Mutating an antibody Fv against a YdhG-like protein from Pseudoxanthomonas

The target, a YdhG-like domain-containing protein or one domain of it, had this sequence: MVARGASAAGSGDDVAAFMANCTHPLLAVIEALRVQLKALDPTVGEAIKWNAPSFHTREHFATLHLRDPSVVQLILHRGAKARADALHVDDPESLLTWLGPERATLKFVTLAELQARQLALNAVLRQWIAQV

The starting antibody Fv had these heavy-chain and light-chain sequences: VH: EVKLHQSGAELVNPGASVKISCKAPGYTFYYNLAEWVKQRPGHGLEWIGEINITVGIANYNEKFKDKATFTADTSSNTAYMQLSSLTSDDSAVYYCAKGTFDYWGQGTTVTVSS VL: DIELTQSPSSMYASLGERVTITCKASQDVDKYLNWFQQKPGKSPKTLIYHADKLKDGVPSRFSGSGSGQDYSLIISSLEFEDMGIYYCLQDLEEPLTFGGGTKLELK

Modelled complex:
């Protein structure tokens, strides 16, 4: 185990402690997004990485970025190491804002916004986790 | 305006350790993160890492993972940074900051004697 | 790591002059770019956060702009008290990284 704030043995406890003490103004959106991500596939786990909830299968692929109190931001990535294989995602509704070839982001401000895009988001996320 | 209060200057021998405190009384941020920054003369600013004071989870810049250890006392809203195995390269001003750098401490000068 | 390159590294400017300092990120930082002022012997002071938001209590002559990889700090009319060193910082990805600084001196 690398010297980090989170550990494998305490991952669920760390997330629970984080959420119990989280006073982000958009907490309802955060909770709904966490539920949606955990429901994508039975292999999806959750831990605290980079001082926010982060979601993984074999590797971390989605991490909340909560430093801006006005938005709930999700960053999609392919873990810590660059991959040799190209990432290809069909995103016909243009949900993703690309920050680099293996990094993309989504932002949500309301529950209604998240719910309206739920199916399209799941389609993008399933493609992403298949390539992690 | 809320100011962070850091412990005072340290003059220490090579190989020793030092522990710097950073307290932000009367102010709460929704993340409650304490950020640690190093500044050597002529070298600008380097992020050492951060600790969430409320939950005790720390993240380190890989460059400093074997140099710095963060702890926190939630009841006093105080963050601590211990620097170990000190060398002359560790002589610097060390700042704490909070609220995504909205508030900065006054700095703590560490001088490692030659 | 995301590298921030500030330009210029130092400059002289006259009172009343418009000053522009730039910060280029090696990757898109999604407007998670902050600006600080540091006067000799003092701790840094936040001027701008989230690329273009002015911190409360900072004079309106300071502004920020930019997106993606390219950001600027602008002082619309330089005052004597604005001398010091200016730093940018990205806080999108860890490790958080600072620019090398821009020293601003009165001509």

The site spanned a helix of the target (D14 to N21), several strands (including I48, H65, Q73, L99, R103 and K107) and nearby loops (including W50, N51 and L66 to P69). The heavy chain faced the helix and the light chain most of the strands, and both reached the target's R67. Residues are numbered sequentially along each chain, not by an antibody scheme. All structures and binding effects here were computed, not measured, and may be mistaken. Each round mutated the best design so far, called the parent sequence.

Round 1 changed light-chain D to N at position 30, in CDR-L1. The predicted effect on binding, judged against the parent sequence, was a large reduction. D30 had formed a salt bridge with the target's K107, hydrogen-bonded to Q73 and rested against L99, whereas the variant could not be placed reliably on the target. Asparagine keeps the size of aspartate but drops its charge, so the pairing with K107 was probably important.

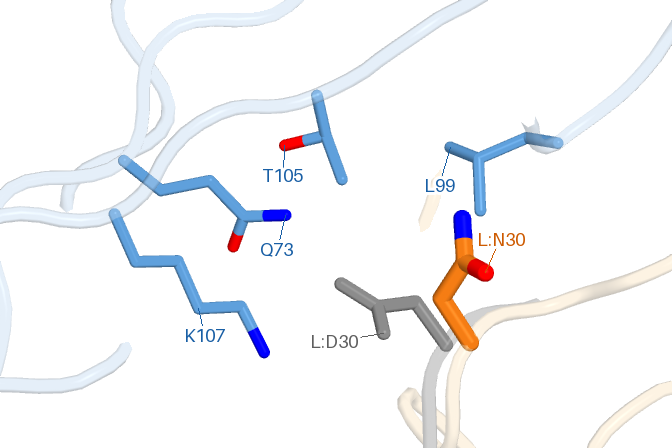
Light-chain D to N at position 30, overlaid on the parent pose near the target's Q73, L99 and K107, with the old side chain gray, the new one orange and target residues blue. Here and below, any dashes link polar atoms that lie close in one sampled model; some don't hold up in repeat predictions, and the text doesn't count them.

Round 2 changed light-chain D to G at position 91, in CDR-L3. In the model, this appeared to compromise binding severely. D91 had lain against the target's R67 while its backbone hydrogen-bonded to H65, and no dependable complex emerged without it. Glycine could still make a backbone bond, but it removes an acidic side chain beside the arginine and may loosen the loop.

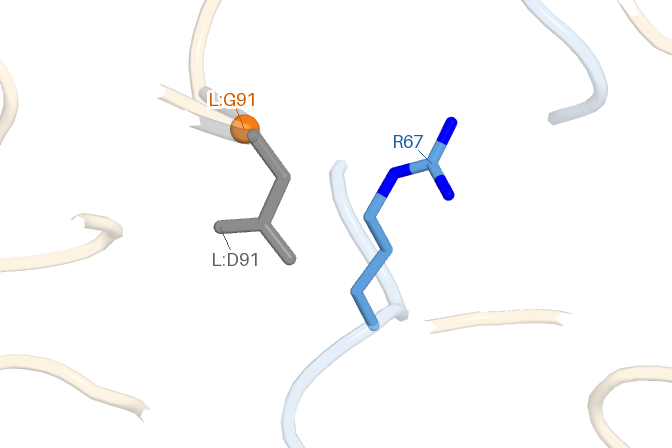
Light-chain D to G at position 91, with the target's R67.

Round 3 combined heavy-chain Y to F at position 31 with light-chain D to N at position 91. All told, the variant was predicted to bind far more weakly. Heavy-chain Y31, in CDR-H1, had nestled against the target's F18, L66 and R67, but the variant's pose was too uncertain to read. Either the lost hydroxyl or the lost charge could have been responsible, although both replacements of D91 had now removed a negative charge near R67.

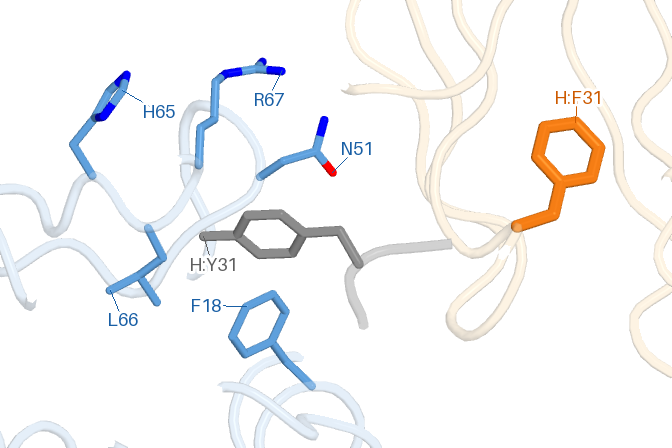
Heavy-chain Y to F at position 31, overlaid on the parent pose near the target's F18, N51, L66 and R67.

Round 4 made two heavy-chain mutations in CDR-H2, T to D at position 54 and V to A at position 55. For this variant, the predicted affinity improved. D54 leaned on the target's N21 as threonine had, while A55 kept valine's contact with A17 and also reached N21. Heavy-chain I57 gained contact with the target's F18 and light-chain L92 with I75, though heavy-chain E50 lost its hydrogen bond to N51. The smaller alanine may have let the loop settle against the helix, but neither mutation was tested alone. Both entered the parent sequence.

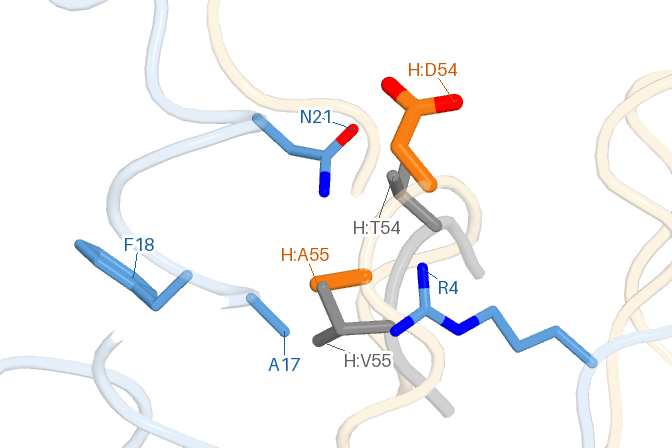
Heavy-chain T to D at position 54 and V to A at position 55, with the target's A17, F18 and N21.

Round 5 changed light-chain E to Q at position 94, in CDR-L3. The computed effect on binding was an improvement. Glutamine gave up the salt bridge to the target's R67, stayed against W50 and added a hydrogen bond to the W50 backbone. Heavy-chain E50 also regained its bond to the target's N51. An amide can donate a hydrogen bond where a carboxylate cannot, and with heavy-chain E35 and E50 already serving R67, this charge may have been dispensable. Q94 was carried forward.

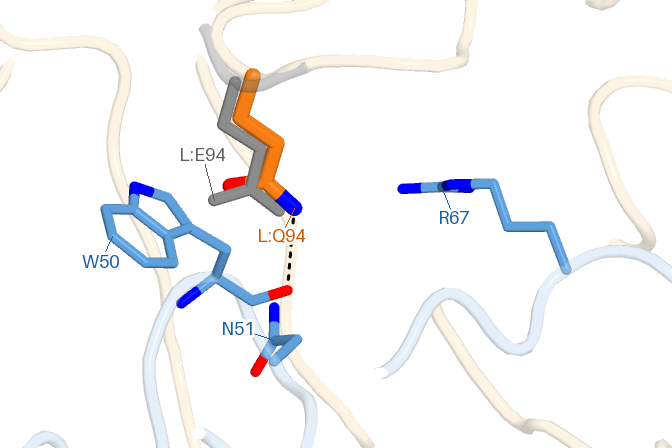
Light-chain E to Q at position 94, with the target's W50, N51 and R67.

Round 6 paired heavy-chain I to G at position 57 with light-chain E to Y at position 93. By the prediction, the pair appeared to compromise binding. I57 had covered the target's I48, whereas glycine merely grazed N51. Tyrosine lay against the target's R103 but could not replace glutamate's salt bridge, and light-chain Q27 lost its hydrogen bond to the same arginine. The hydrophobic loss, the electrostatic loss or both could explain the result, and the parent sequence stood.

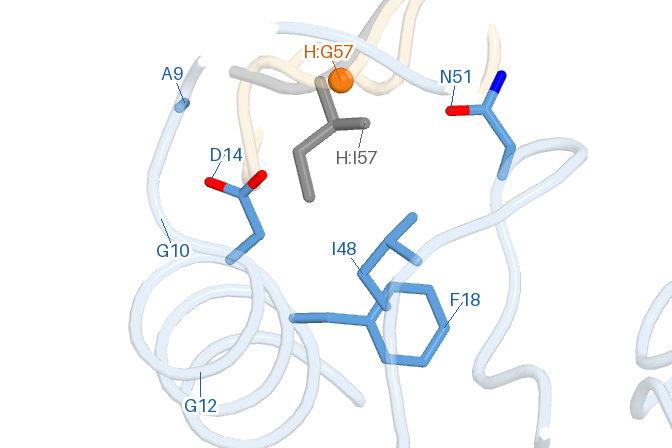
Heavy-chain I to G at position 57, with the target's D14, F18, I48 and N51.

Round 7 made two light-chain mutations, Y to W at position 32 and L to F at position 96. Overall, the variant was expected to bind about as well as the parent sequence. Like tyrosine, W32 sat against the target's H65 and D68 and hydrogen-bonded to Q73, and it also reached R67. F96 pressed on R67, which leucine had only brushed, but light-chain D91 lost its packing there. The larger rings seemed to redistribute contact without a net gain, and neither was kept.

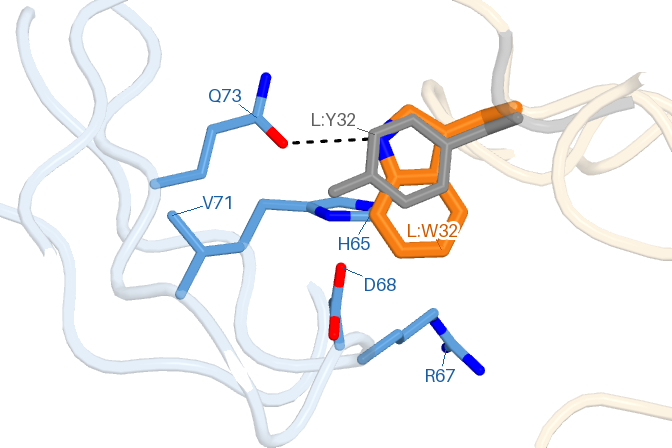
Light-chain Y to W at position 32, with the target's H65, R67, D68 and Q73.

Round 8 combined heavy-chain N to P at position 52 with light-chain D to L at position 30. For this variant, the modelled affinity declined sharply, and no trustworthy pose remained. N52 had made only glancing contact with the target's F18, though proline could have distorted CDR-H2. Leucine could offer neither the salt bridge to the target's K107 nor the hydrogen bond to Q73. Given round 1, losing D30 may have been enough by itself.

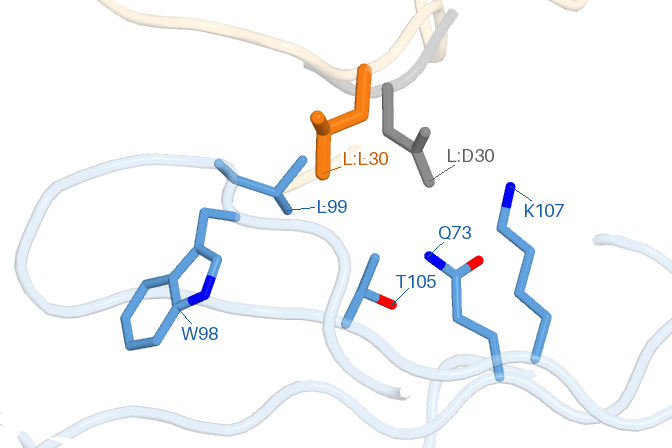
Light-chain D to L at position 30, overlaid on the parent pose near the target's Q73, L99 and K107.

Round 9 made two heavy-chain mutations, I to V at position 53 in CDR-H2 and D to L at position 102 in CDR-H3. Their predicted effect on binding was an improvement. Neither position touched the target consistently, before or after, but the backbone of light-chain D91 gained a hydrogen bond to the target's R67. An indirect adjustment of the loops is possible, although the contacts did not reveal the cause. Both mutations joined the parent sequence.

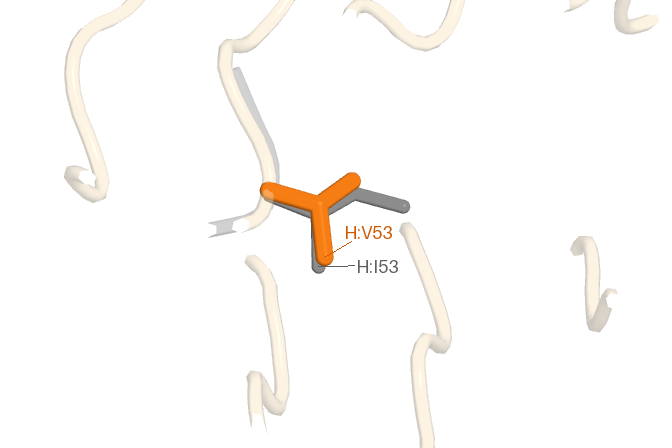
Heavy-chain I to V at position 53, with no target residue near enough to be drawn.

Round 10 paired heavy-chain L to Q at position 33 with light-chain Q to L at position 94. In the model, these mutations appeared to compromise binding badly. L33 had supported the target's N51, and Q94 had bonded to the W50 backbone, but the variant found no convincing placement. Leucine at 94 lacks the polar tip shared by glutamine and glutamate, while glutamine at 33 replaces a nonpolar surface. Either could have unsettled the hold on this target loop.

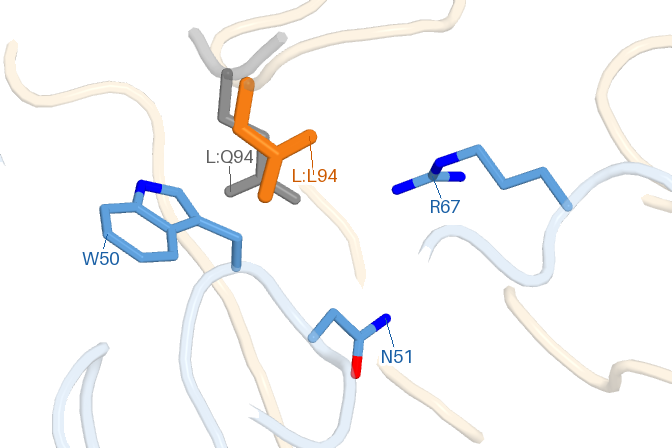
Light-chain Q to L at position 94, with the target's W50, N51 and R67.

Round 11 combined heavy-chain T to S at position 100 with light-chain Q to E at position 94. All told, the variant was predicted to bind much as the parent sequence did. Serine, in CDR-H3, kept little of threonine's contact with the target's R67. E94 traded the bond to the W50 backbone for its original salt bridge with R67, and light-chain E93 gained contact with W50. The advantage of glutamine in round 5 may therefore have depended on its surroundings. The parent sequence kept T100 and Q94.

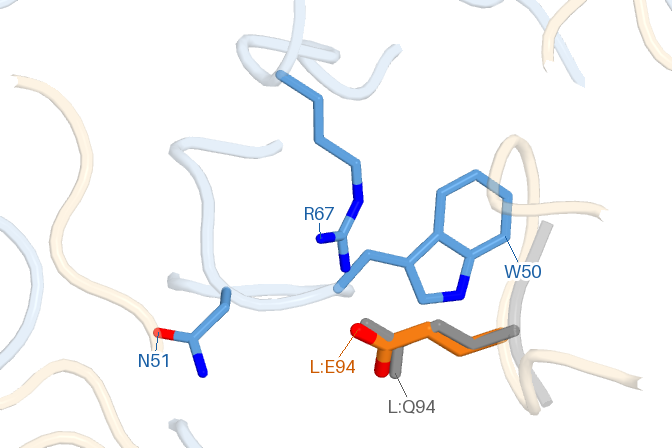
Light-chain Q to E at position 94, with the target's W50, N51 and R67.

Round 12 paired heavy-chain T to D at position 100 with light-chain E to D at position 93. For this variant, the computed affinity held roughly steady. D100 stayed against the target's R67 and added a salt bridge, while the shorter D93 preserved the bridge to R103. Another acid beside an arginine already well supplied with them may have offered little. Neither mutation was retained.

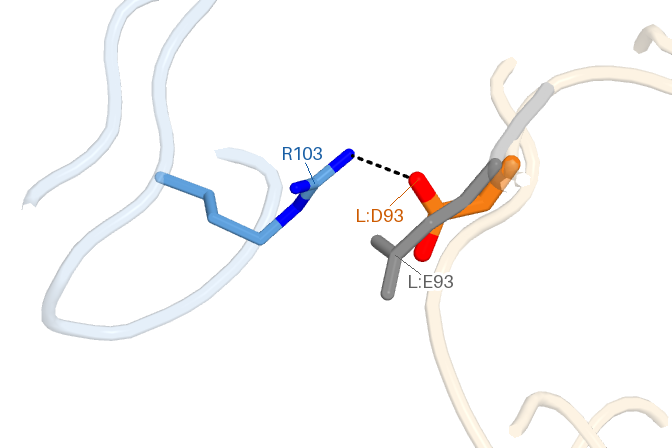
Light-chain E to D at position 93, with the target's R103.

Round 13 combined heavy-chain E to Q at position 35 with light-chain Y to H at position 32. The predicted effect on binding was a large reduction. Q35 lost the salt bridge to the target's R67 and scarcely reached it. H32 kept the contact with the target's H65 and the hydrogen bond to Q73, but no longer lay against D68 or Q73. Heavy-chain E50 also let go of the target's N51, and light-chain Q27 of R103. The lost charge and the smaller ring may both have contributed.

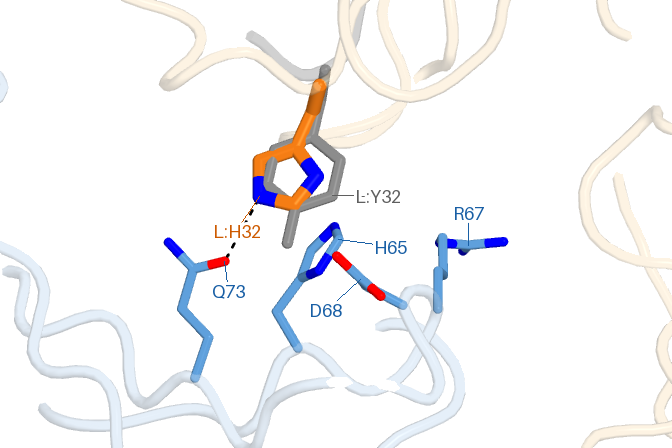
Light-chain Y to H at position 32, with the target's H65, R67, D68 and Q73.

Round 14 made two light-chain mutations in CDR-L3, L to N at position 92 and L to W at position 96. By the prediction, they appeared to weaken binding greatly, leaving the arrangement of the complex unresolved. L92 had held the target's H65 through both packing and a backbone hydrogen bond. Asparagine may have served that spot poorly, or tryptophan may have crowded R67 at a position where phenylalanine had fitted.

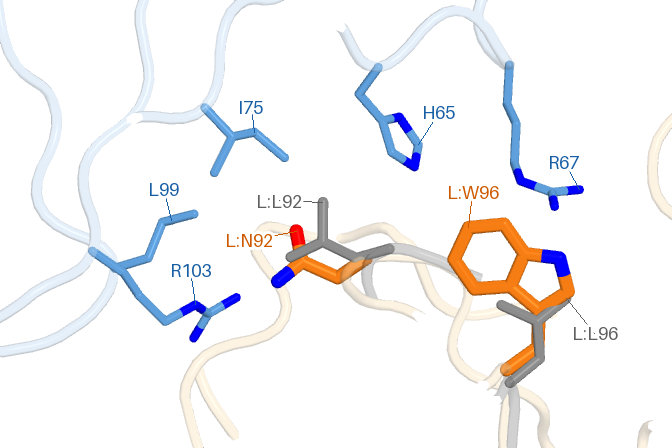
Light-chain L to N at position 92 and L to W at position 96, overlaid on the parent pose near the target's H65, R67 and I75.

Round 15 changed light-chain Y to R at position 32. Altogether, the variant was expected to bind far more weakly. The tyrosine's contacts with the target's H65, D68 and Q73 gave way to no credible binding mode. Arginine removed the ring and put a positive charge near the target's R67. Taken with the tryptophan and histidine variants, this suggested a preference for a large aromatic side chain.

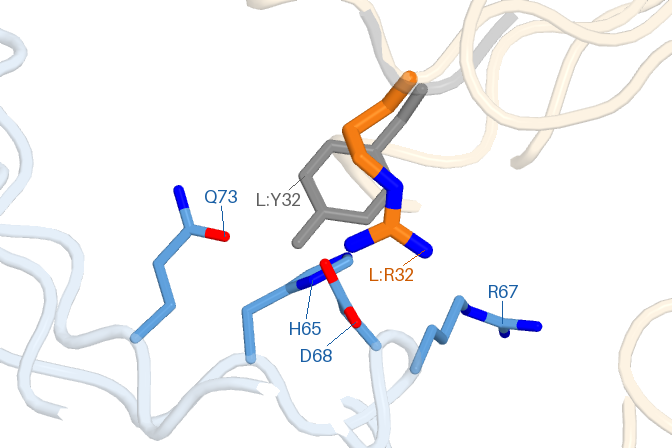
Light-chain Y to R at position 32, overlaid on the parent pose near the target's H65, R67, D68 and Q73.

The best design was the parent sequence established in round 9, carrying heavy-chain V53, D54, A55 and L102 and light-chain Q94. It was predicted to bind far better than the starting antibody, with a confidently modelled interface.

Its sequence was: VH: EVKLHQSGAELVNPGASVKISCKAPGYTFYYNLAEWVKQRPGHGLEWIGEINVDAGIANYNEKFKDKATFTADTSSNTAYMQLSSLTSDDSAVYYCAKGTFLYWGQGTTVTVSS VL: DIELTQSPSSMYASLGERVTITCKASQDVDKYLNWFQQKPGKSPKTLIYHADKLKDGVPSRFSGSGSGQDYSLIISSLEFEDMGIYYCLQDLEQPLTFGGGTKLELK

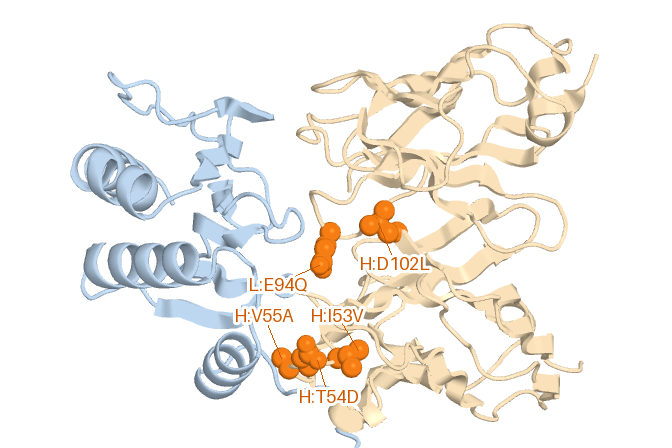
The final complex, with the target pale blue, the antibody pale orange and the side chains that differ from the start as orange spheres.

The predictions favored a binder that met this target's basic residues with well-placed acids: heavy-chain E35 and E50 and light-chain D91 around R67, light-chain D30 at K107, and light-chain E or D at position 93 for R103. They favored a large, hydrogen-bonding aromatic at light-chain 32, beside the target's H65, D68 and Q73, and a polar residue, preferably glutamine, at light-chain 94 beside W50. Heavy-chain D54 and A55 together suited the target's helix.

Heavy-chain Y30 and Y31 lay along the target's R67 loop, while heavy-chain L33 and I57 and light-chain L92 supplied nonpolar packing against N51, I48 and H65, respectively. These seemed worth keeping, though none was mutated alone. Extra bulk or acidity around R67 brought no evident predicted gain. The changes most clearly disfavored were removing the charge at light-chain 30, stripping the side chain from light-chain 91 and putting arginine at light-chain 32.